# Substitutions in an antibody Fv against a flagella cluster protein

The target is the flagella cluster protein from Halobacteria: MPERFDVHDHRHALKLHKDTGQTQLWENKKGLDCPACDEPFADLLISEKRHNSFGPPDGRFCVVREEGRILVFTH

The starting Fv, numbered sequentially along its heavy (H:) and light (L:) chains, is: VH: QVQLVQSGAEVKKPGSSVKVSCKASGGDFSRFTINWVRQAPGQGLEWMGGILLRLGMTNYAQKFQGRVTITADKSTSTAYMELSSLRSEDTAVYYCAREQLSEDEEDEDKWVWGQGTTVTVSS VL: QSVLTQPPSASGTPGQRVTISCSGSSSKAVMENVNWYQQLPGTAPKLLIYDNWKQESGVPDRFSGSKSGTSASLAISGLQSEDEADYYCAAEEFTTTELVFGGGIKLTVL

Structure prediction before any mutation:
């Protein structure tokens, strides 16, 4: 059972690029590990939207579903 | 100098589809959002949707949901907007615009607009 | 569900300071990051101001933006004839995260 990922706990490692209220885009500056696969991630997208779509990303990504939101970690 | 070059003008019949291209030159294509904005004759600007290129994630205005498809080809630095089931009220100039998201890029423009593509829908 | 309202027109004379407005709903999230765009006749729009007050590259200092509560303003000091254009505010709507443009305001320089 994955713990809730709290960006506040990692503020020194993450740079916020966009926050629209329902969507946030963070960049990993310090090599934090993805909670799903335990490998470093490049970017983190947090979305509270009910519907999300995206095209094929470069490389791998992990989707973590939490209460009321999804997190997309790109590698 | 960053530029967006769009495909040429189109004349379409009602019920058909149009696909407009937007080729970016300069910069790191994957670090941007591409927005699509249209403007009917004598009217204001209307956002249709956009694509966050790092993830390929799209967002569409509710008005266009189900009729618009936005895609991108990173190998050619080109974004596409396809609008289906065209009507006469879809006659407009269609713009693509690159939105930079990184605040660390202080010497780059935050928004760059393409020249526009006129789409005329008539019988 | 447009949340941004602009008057349809405004005017001024060369050298004057004019202020054009953009009114939003009382939702804080929608009005956090207002952009202003200029559109000269027959041309694509151009960003002037982003994040409420920050100037885009190459924009003269006489263009300034501000925000108070649910209202945003674009001020143009030292008005020049080339400032005659349409001006749009834009922001993301909180509930849908759609980008929303105001209806635009036609500025005439007399």

All structures and binding effects here are computed predictions, not experimental measurements.

## Trial 1

When H:p.Gly56Asn and L:p.Thr97Asp are introduced into the starting design, predicted binding improves. The start has no reliable pose, but the variant does. In CDR-H2, H:Asn56 pairs backbones with target Gly55 and hydrogen-bonds to target Asp58 and the Pro56 backbone. In CDR-L3, L:Asp97 forms a salt bridge with target Lys49. Either polar anchor could settle the pose, and both enter the running best.

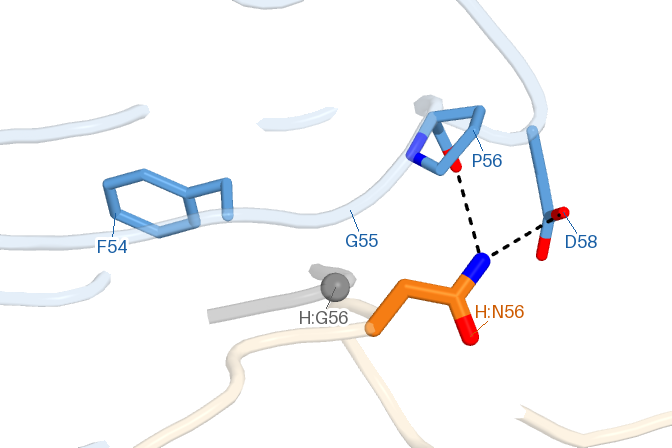
H:p.Gly56Asn, with the old residue gray, the new one orange, and target Phe54, Gly55, Pro56 and Asp58 blue. Only one of the repeated predictions is pictured each time, with dashes for its possible hydrogen bonds; only those that persist from model to model count as bonds in the text.

## Trial 2

H:p.Met57Phe and H:p.Ser102Arg are evaluated together, and the prediction is favorable. H:Phe57 keeps methionine's packing against target Leu45 and Phe54 and adds Asn52. In CDR-H3, serine only grazes the target, whereas H:Arg102 packs against target His17 and makes a backbone hydrogen bond to it. Fuller packing plausibly outweighs the losses, which include the L:Asp97 salt bridge. Both substitutions are kept.

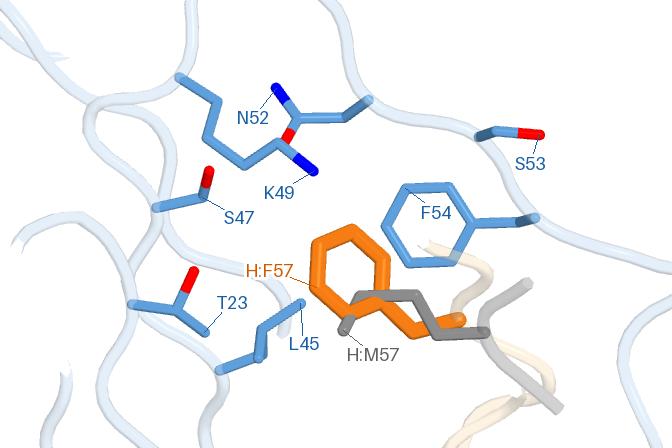
H:p.Met57Phe beside target Leu45, Asn52 and Phe54.

## Trial 3

Here H:p.Asn56Ile and L:p.Phe94Asn are examined, and predicted binding is diminished. H:Ile56 retains the backbone pairing with target Gly55, but its hydrocarbon side chain cannot hydrogen-bond to target Pro56. L:Asn94 only brushes target Gly21, where phenylalanine packs. Either loss could be responsible, and neither substitution is kept.

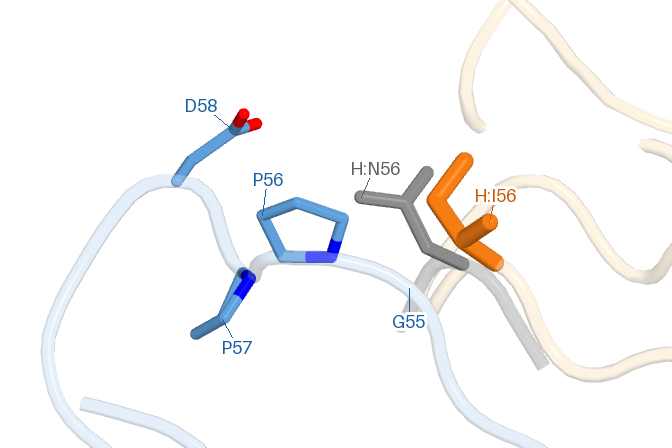
H:p.Asn56Ile beside target Gly55, Pro56, Pro57 and Asp58.

## Trial 4

Relative to the running best, the variant with L:p.Phe94Tyr and L:p.Thr95Tyr is predicted to bind about the same. L:Tyr94 exchanges packing on target Gly21 for glancing contacts, and L:Tyr95, like threonine, scarcely reaches target Gln22. The tyrosines seem to find little to grip on this loop, and both are dropped.

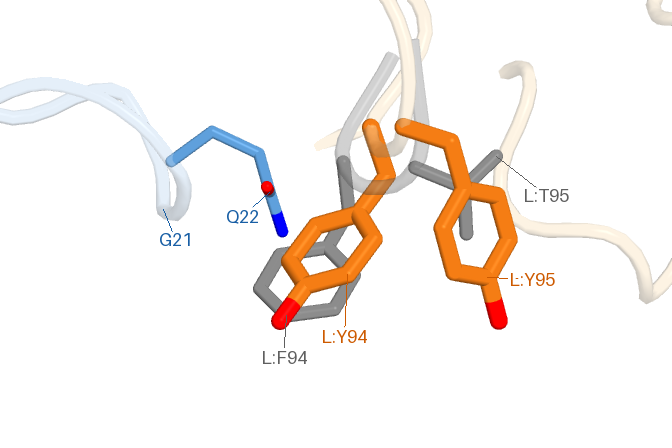
L:p.Phe94Tyr and L:p.Thr95Tyr beside target Gly21 and Gln22.

## Trial 5

When H:p.Thr33Val and H:p.Asp104Tyr are introduced into the running best, modelled binding improves. H:Tyr104 gives up aspartate's salt bridge with target Lys15 to pack against and hydrogen-bond with target His17, a natural partner for an aromatic ring. Neither residue at H:33 steadily touches the target, so tyrosine is the more visible explanation, though it is not tested alone. Both are carried forward.

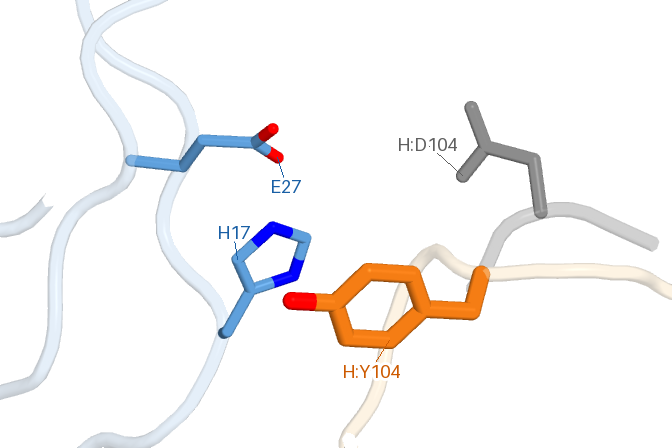
H:p.Asp104Tyr beside target His17 and Glu27, with the old binder overlaid on the new pose.

## Trial 6

H:p.Tyr104Phe and L:p.Phe94Asn are evaluated, and the prediction is neutral. H:Phe104 loses the hydrogen bond to target His17 but keeps the packing, suggesting that the ring matters more than the hydroxyl. L:Asn94 trades packing on target Gly21 for a backbone hydrogen bond to Gln22. Its tolerance here points toward H:Ile56 as the likelier liability in trial 3. The running best stands.

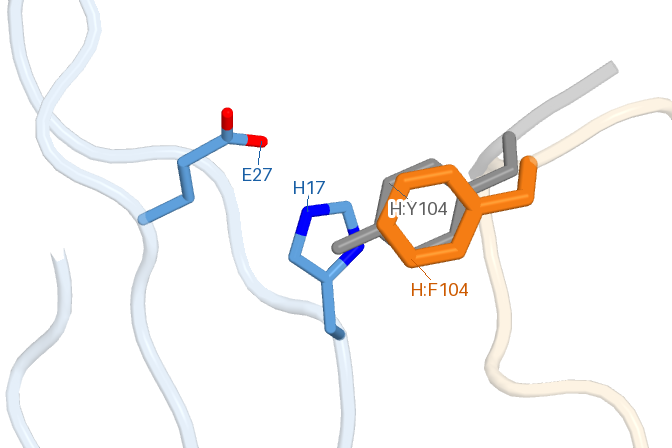
H:p.Tyr104Phe beside target His17 and Glu27.

## Trial 7

Here H:p.Leu53Arg and H:p.Asn59Asp are examined, and predicted binding is greatly diminished. The variant has no dependable pose. Beforehand, H:Leu53 makes no steady target contact and H:Asn59 only skims target Lys49, so the contacts do not explain the collapse. New charges may disturb the shape of CDR-H2. Both are discarded.

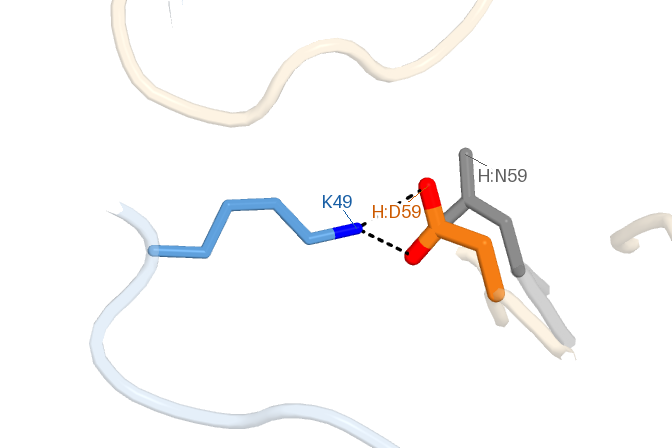
H:p.Asn59Asp beside target Lys49.

## Trial 8

Relative to the running best, L:p.Glu92Asp with L:p.Phe94Ala is expected to bind about equally. The shorter L:Asp92 loses glutamate's salt bridge to target Lys18, but H:Glu99 takes up that lysine, possibly compensating. L:Ala94 keeps only faint contact around target Gly21. Neither is retained.

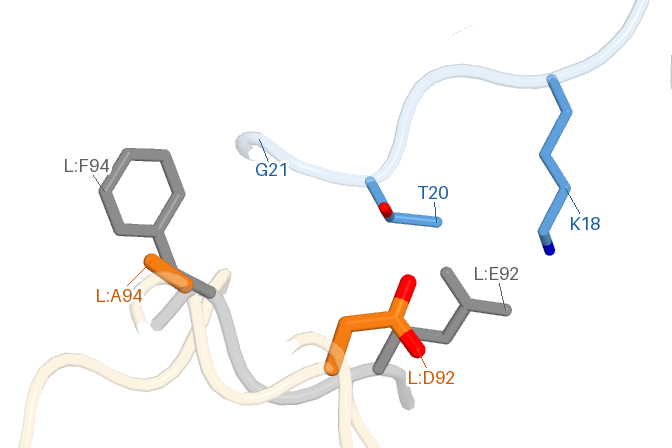
L:p.Phe94Ala and L:p.Glu92Asp beside target Lys18, Thr20 and Gly21.

## Trial 9

When H:p.Arg54Leu and L:p.Glu92Ala are introduced, predicted binding is essentially unchanged. Salt bridges to target Asp43 and Lys18 give way to packing, by H:Leu54 on target Leu25 and Asp43 and by L:Ala92 on target Thr20. Meanwhile H:Arg31 bridges to target Asp43, and H:Leu55 replaces H:Asn56 as the backbone partner of target Gly55. This rearrangement may absorb the losses. Neither substitution is kept.

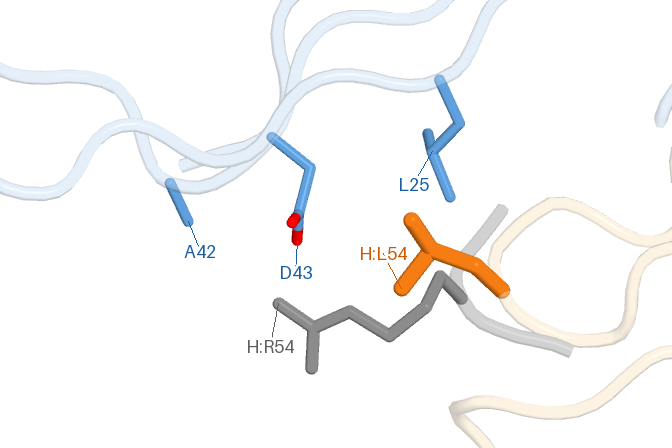
H:p.Arg54Leu beside target Leu25, Ala42 and Asp43.

## Trial 10

H:p.Phe57Leu and H:p.Arg102Ser are evaluated, and the prediction is strongly unfavorable. The binder can no longer be placed with confidence. The pair removes both the ring lying against target Leu45, Asn52 and Phe54 and the long side chain on target His17. These are the positions changed in trial 2, and at least one appears to need its larger residue. H:Phe57 and H:Arg102 stay.

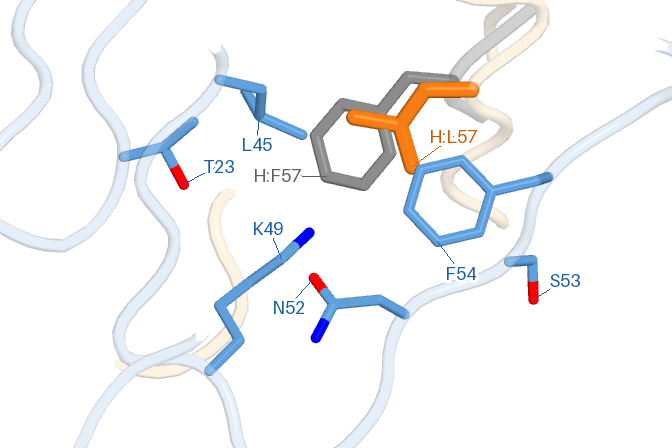
H:p.Phe57Leu beside target Leu45, Asn52 and Phe54.

## Trial 11

Here H:p.Thr58Ile is examined alone, and computed binding is enhanced. Isoleucine preserves the backbone pairing with target Ser53 and replaces threonine's other hydrogen bonds to it with packing. Next door, H:Phe57 gains contact with target Thr23. Both threonine and isoleucine are beta-branched and suit an extended backbone, but isoleucine may bury more surface without the cost of stripping water from a hydroxyl. It joins the running best.

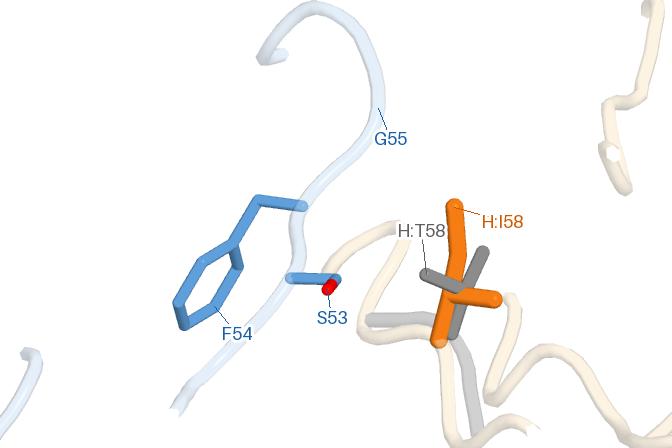
H:p.Thr58Ile beside target Ser53, Phe54 and Gly55.

## Trial 12

Relative to the running best, H:p.Leu55Val with L:p.Glu92Tyr is predicted to bind better. Leucine rests on target Leu45, Val72 and Thr74, whereas the smaller H:Val55 sits against target Leu25 and Asp43. L:Tyr92 turns the salt bridge with target Lys18 into a hydrogen bond and still packs against Thr20. H:Arg54 gains a salt bridge to target Glu27, although CDR-H3 loses hydrogen bonds to target Lys15 and His17. Better seating of CDR-H2 may explain the net gain. Both are kept.

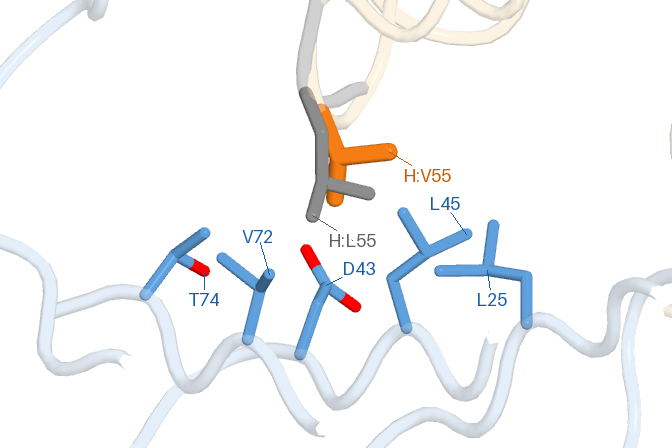
H:p.Leu55Val beside target Leu25, Asp43, Leu45, Val72 and Thr74.

## Trial 13

When L:p.Phe94Ala and L:p.Asp97Glu are introduced, predicted binding weakens. By now L:Asp97 hydrogen-bonds to target Thr20, Gln22 and Thr23 and again bridges to Lys49. Glutamate keeps those hydrogen bonds but loses the bridge, while L:Ala94 trades packing on target Thr20 and Gly21 for a backbone bond to Gln22. H:Arg102 also loses its packing on target His17. Since L:Ala94 is tolerated in trial 8, the longer acid is the likelier cause. Both are dropped.

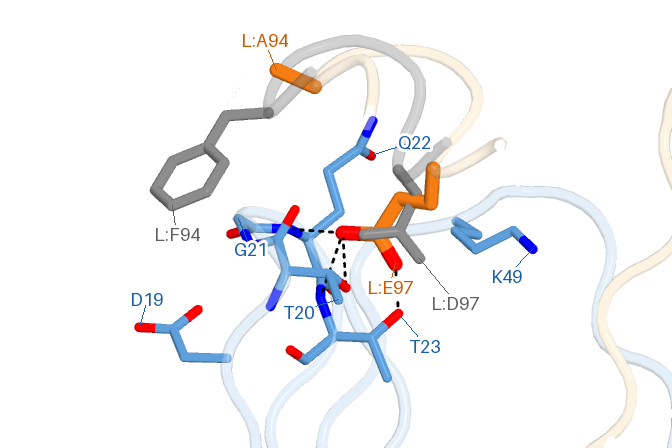
L:p.Asp97Glu and L:p.Phe94Ala beside target Thr20, Gly21, Gln22, Thr23 and Lys49.

## Trial 14

L:p.Phe94Thr is evaluated alone, and the prediction is neutral. Threonine still packs against target Gly21, though it gives up Thr20. The aromatic ring therefore seems dispensable, in line with the neutral trials containing tyrosine, asparagine or alanine here. The running best keeps L:Phe94.

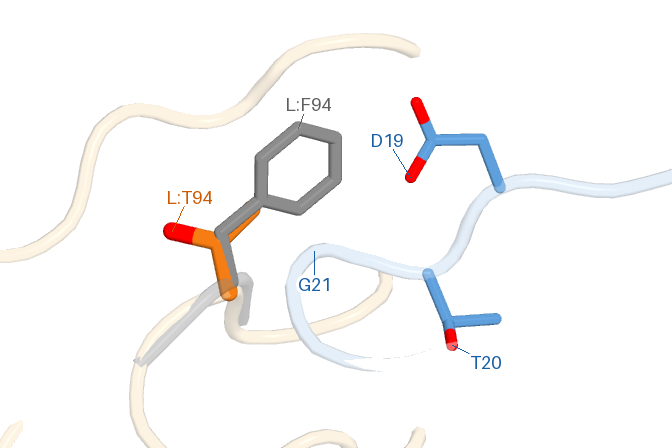
L:p.Phe94Thr beside target Asp19, Thr20 and Gly21.

## Trial 15

Here H:p.Val55His and H:p.Glu99Trp are examined, and predicted binding falls sharply. No trustworthy pose remains. Histidine may be too bulky or polar for valine's place against target Leu25 and Asp43, and tryptophan cannot reproduce glutamate's salt bridge with target Lys18. Their effects cannot be separated, and both are discarded.

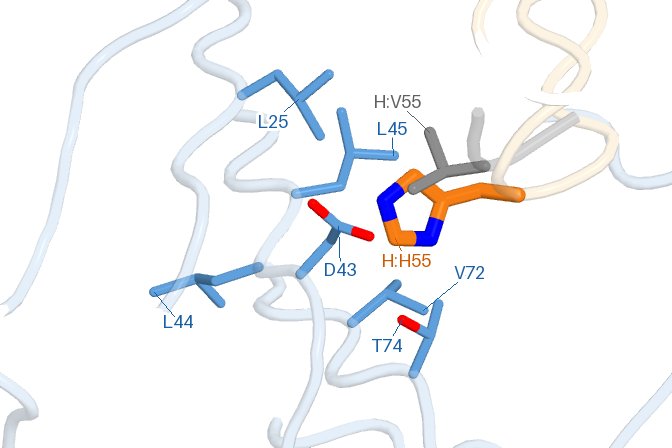
H:p.Val55His beside target Leu25, Asp43 and Leu45.

## What the predictions favor

The overall best design comes from trial 12 and is predicted to bind far better than the start: VH: QVQLVQSGAEVKKPGSSVKVSCKASGGDFSRFVINWVRQAPGQGLEWMGGILLRVNFINYAQKFQGRVTITADKSTSTAYMELSSLRSEDTAVYYCAREQLREYEEDEDKWVWGQGTTVTVSS VL: QSVLTQPPSASGTPGQRVTISCSGSSSKAVMENVNWYQQLPGTAPKLLIYDNWKQESGVPDRFSGSKSGTSASLAISGLQSEDEADYYCAAYEFTTDELVFGGGIKLTVL

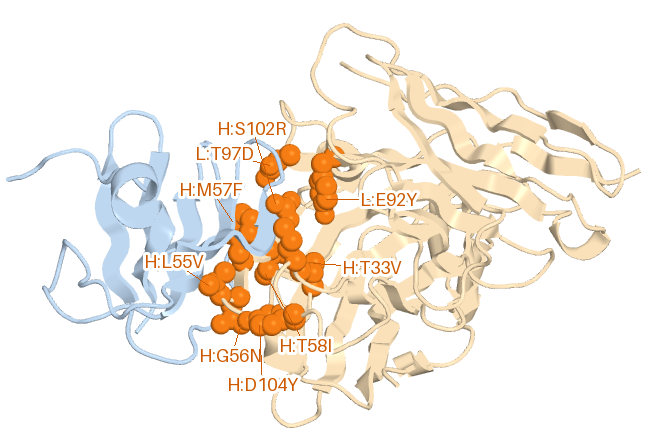
The final complex, with the target pale blue, the binder pale orange, and side chains that differ from the start as orange spheres.

Most substitutions come in pairs, so preferences at single positions are largely inferred. The predictions favor a CDR-H2 that pairs backbones with target Ser53 and Gly55. It carries a compact hydrophobic residue at H:55, a hydrogen-bonding asparagine at H:56, an aromatic ring at H:57 against target Leu45 and Phe54, and isoleucine at H:58, the only gain shown in isolation.

In CDR-H3, they favor arginine at H:102 and an aromatic ring at H:104 against target His17, with the acid at H:99 facing target Lys18. In CDR-L3, they favor tyrosine at L:92 for target Lys18 and Thr20, and a short acid at L:97 between the target's Thr20 loop and Lys49. Position L:94 tolerates varied side chains.

The predictions argue against isoleucine at H:56 and a longer acid at L:97. Most of all, they disfavor adding charges at H:53 and H:59 together, shrinking H:57 and H:102 together, and placing bulky rings at both H:55 and H:99.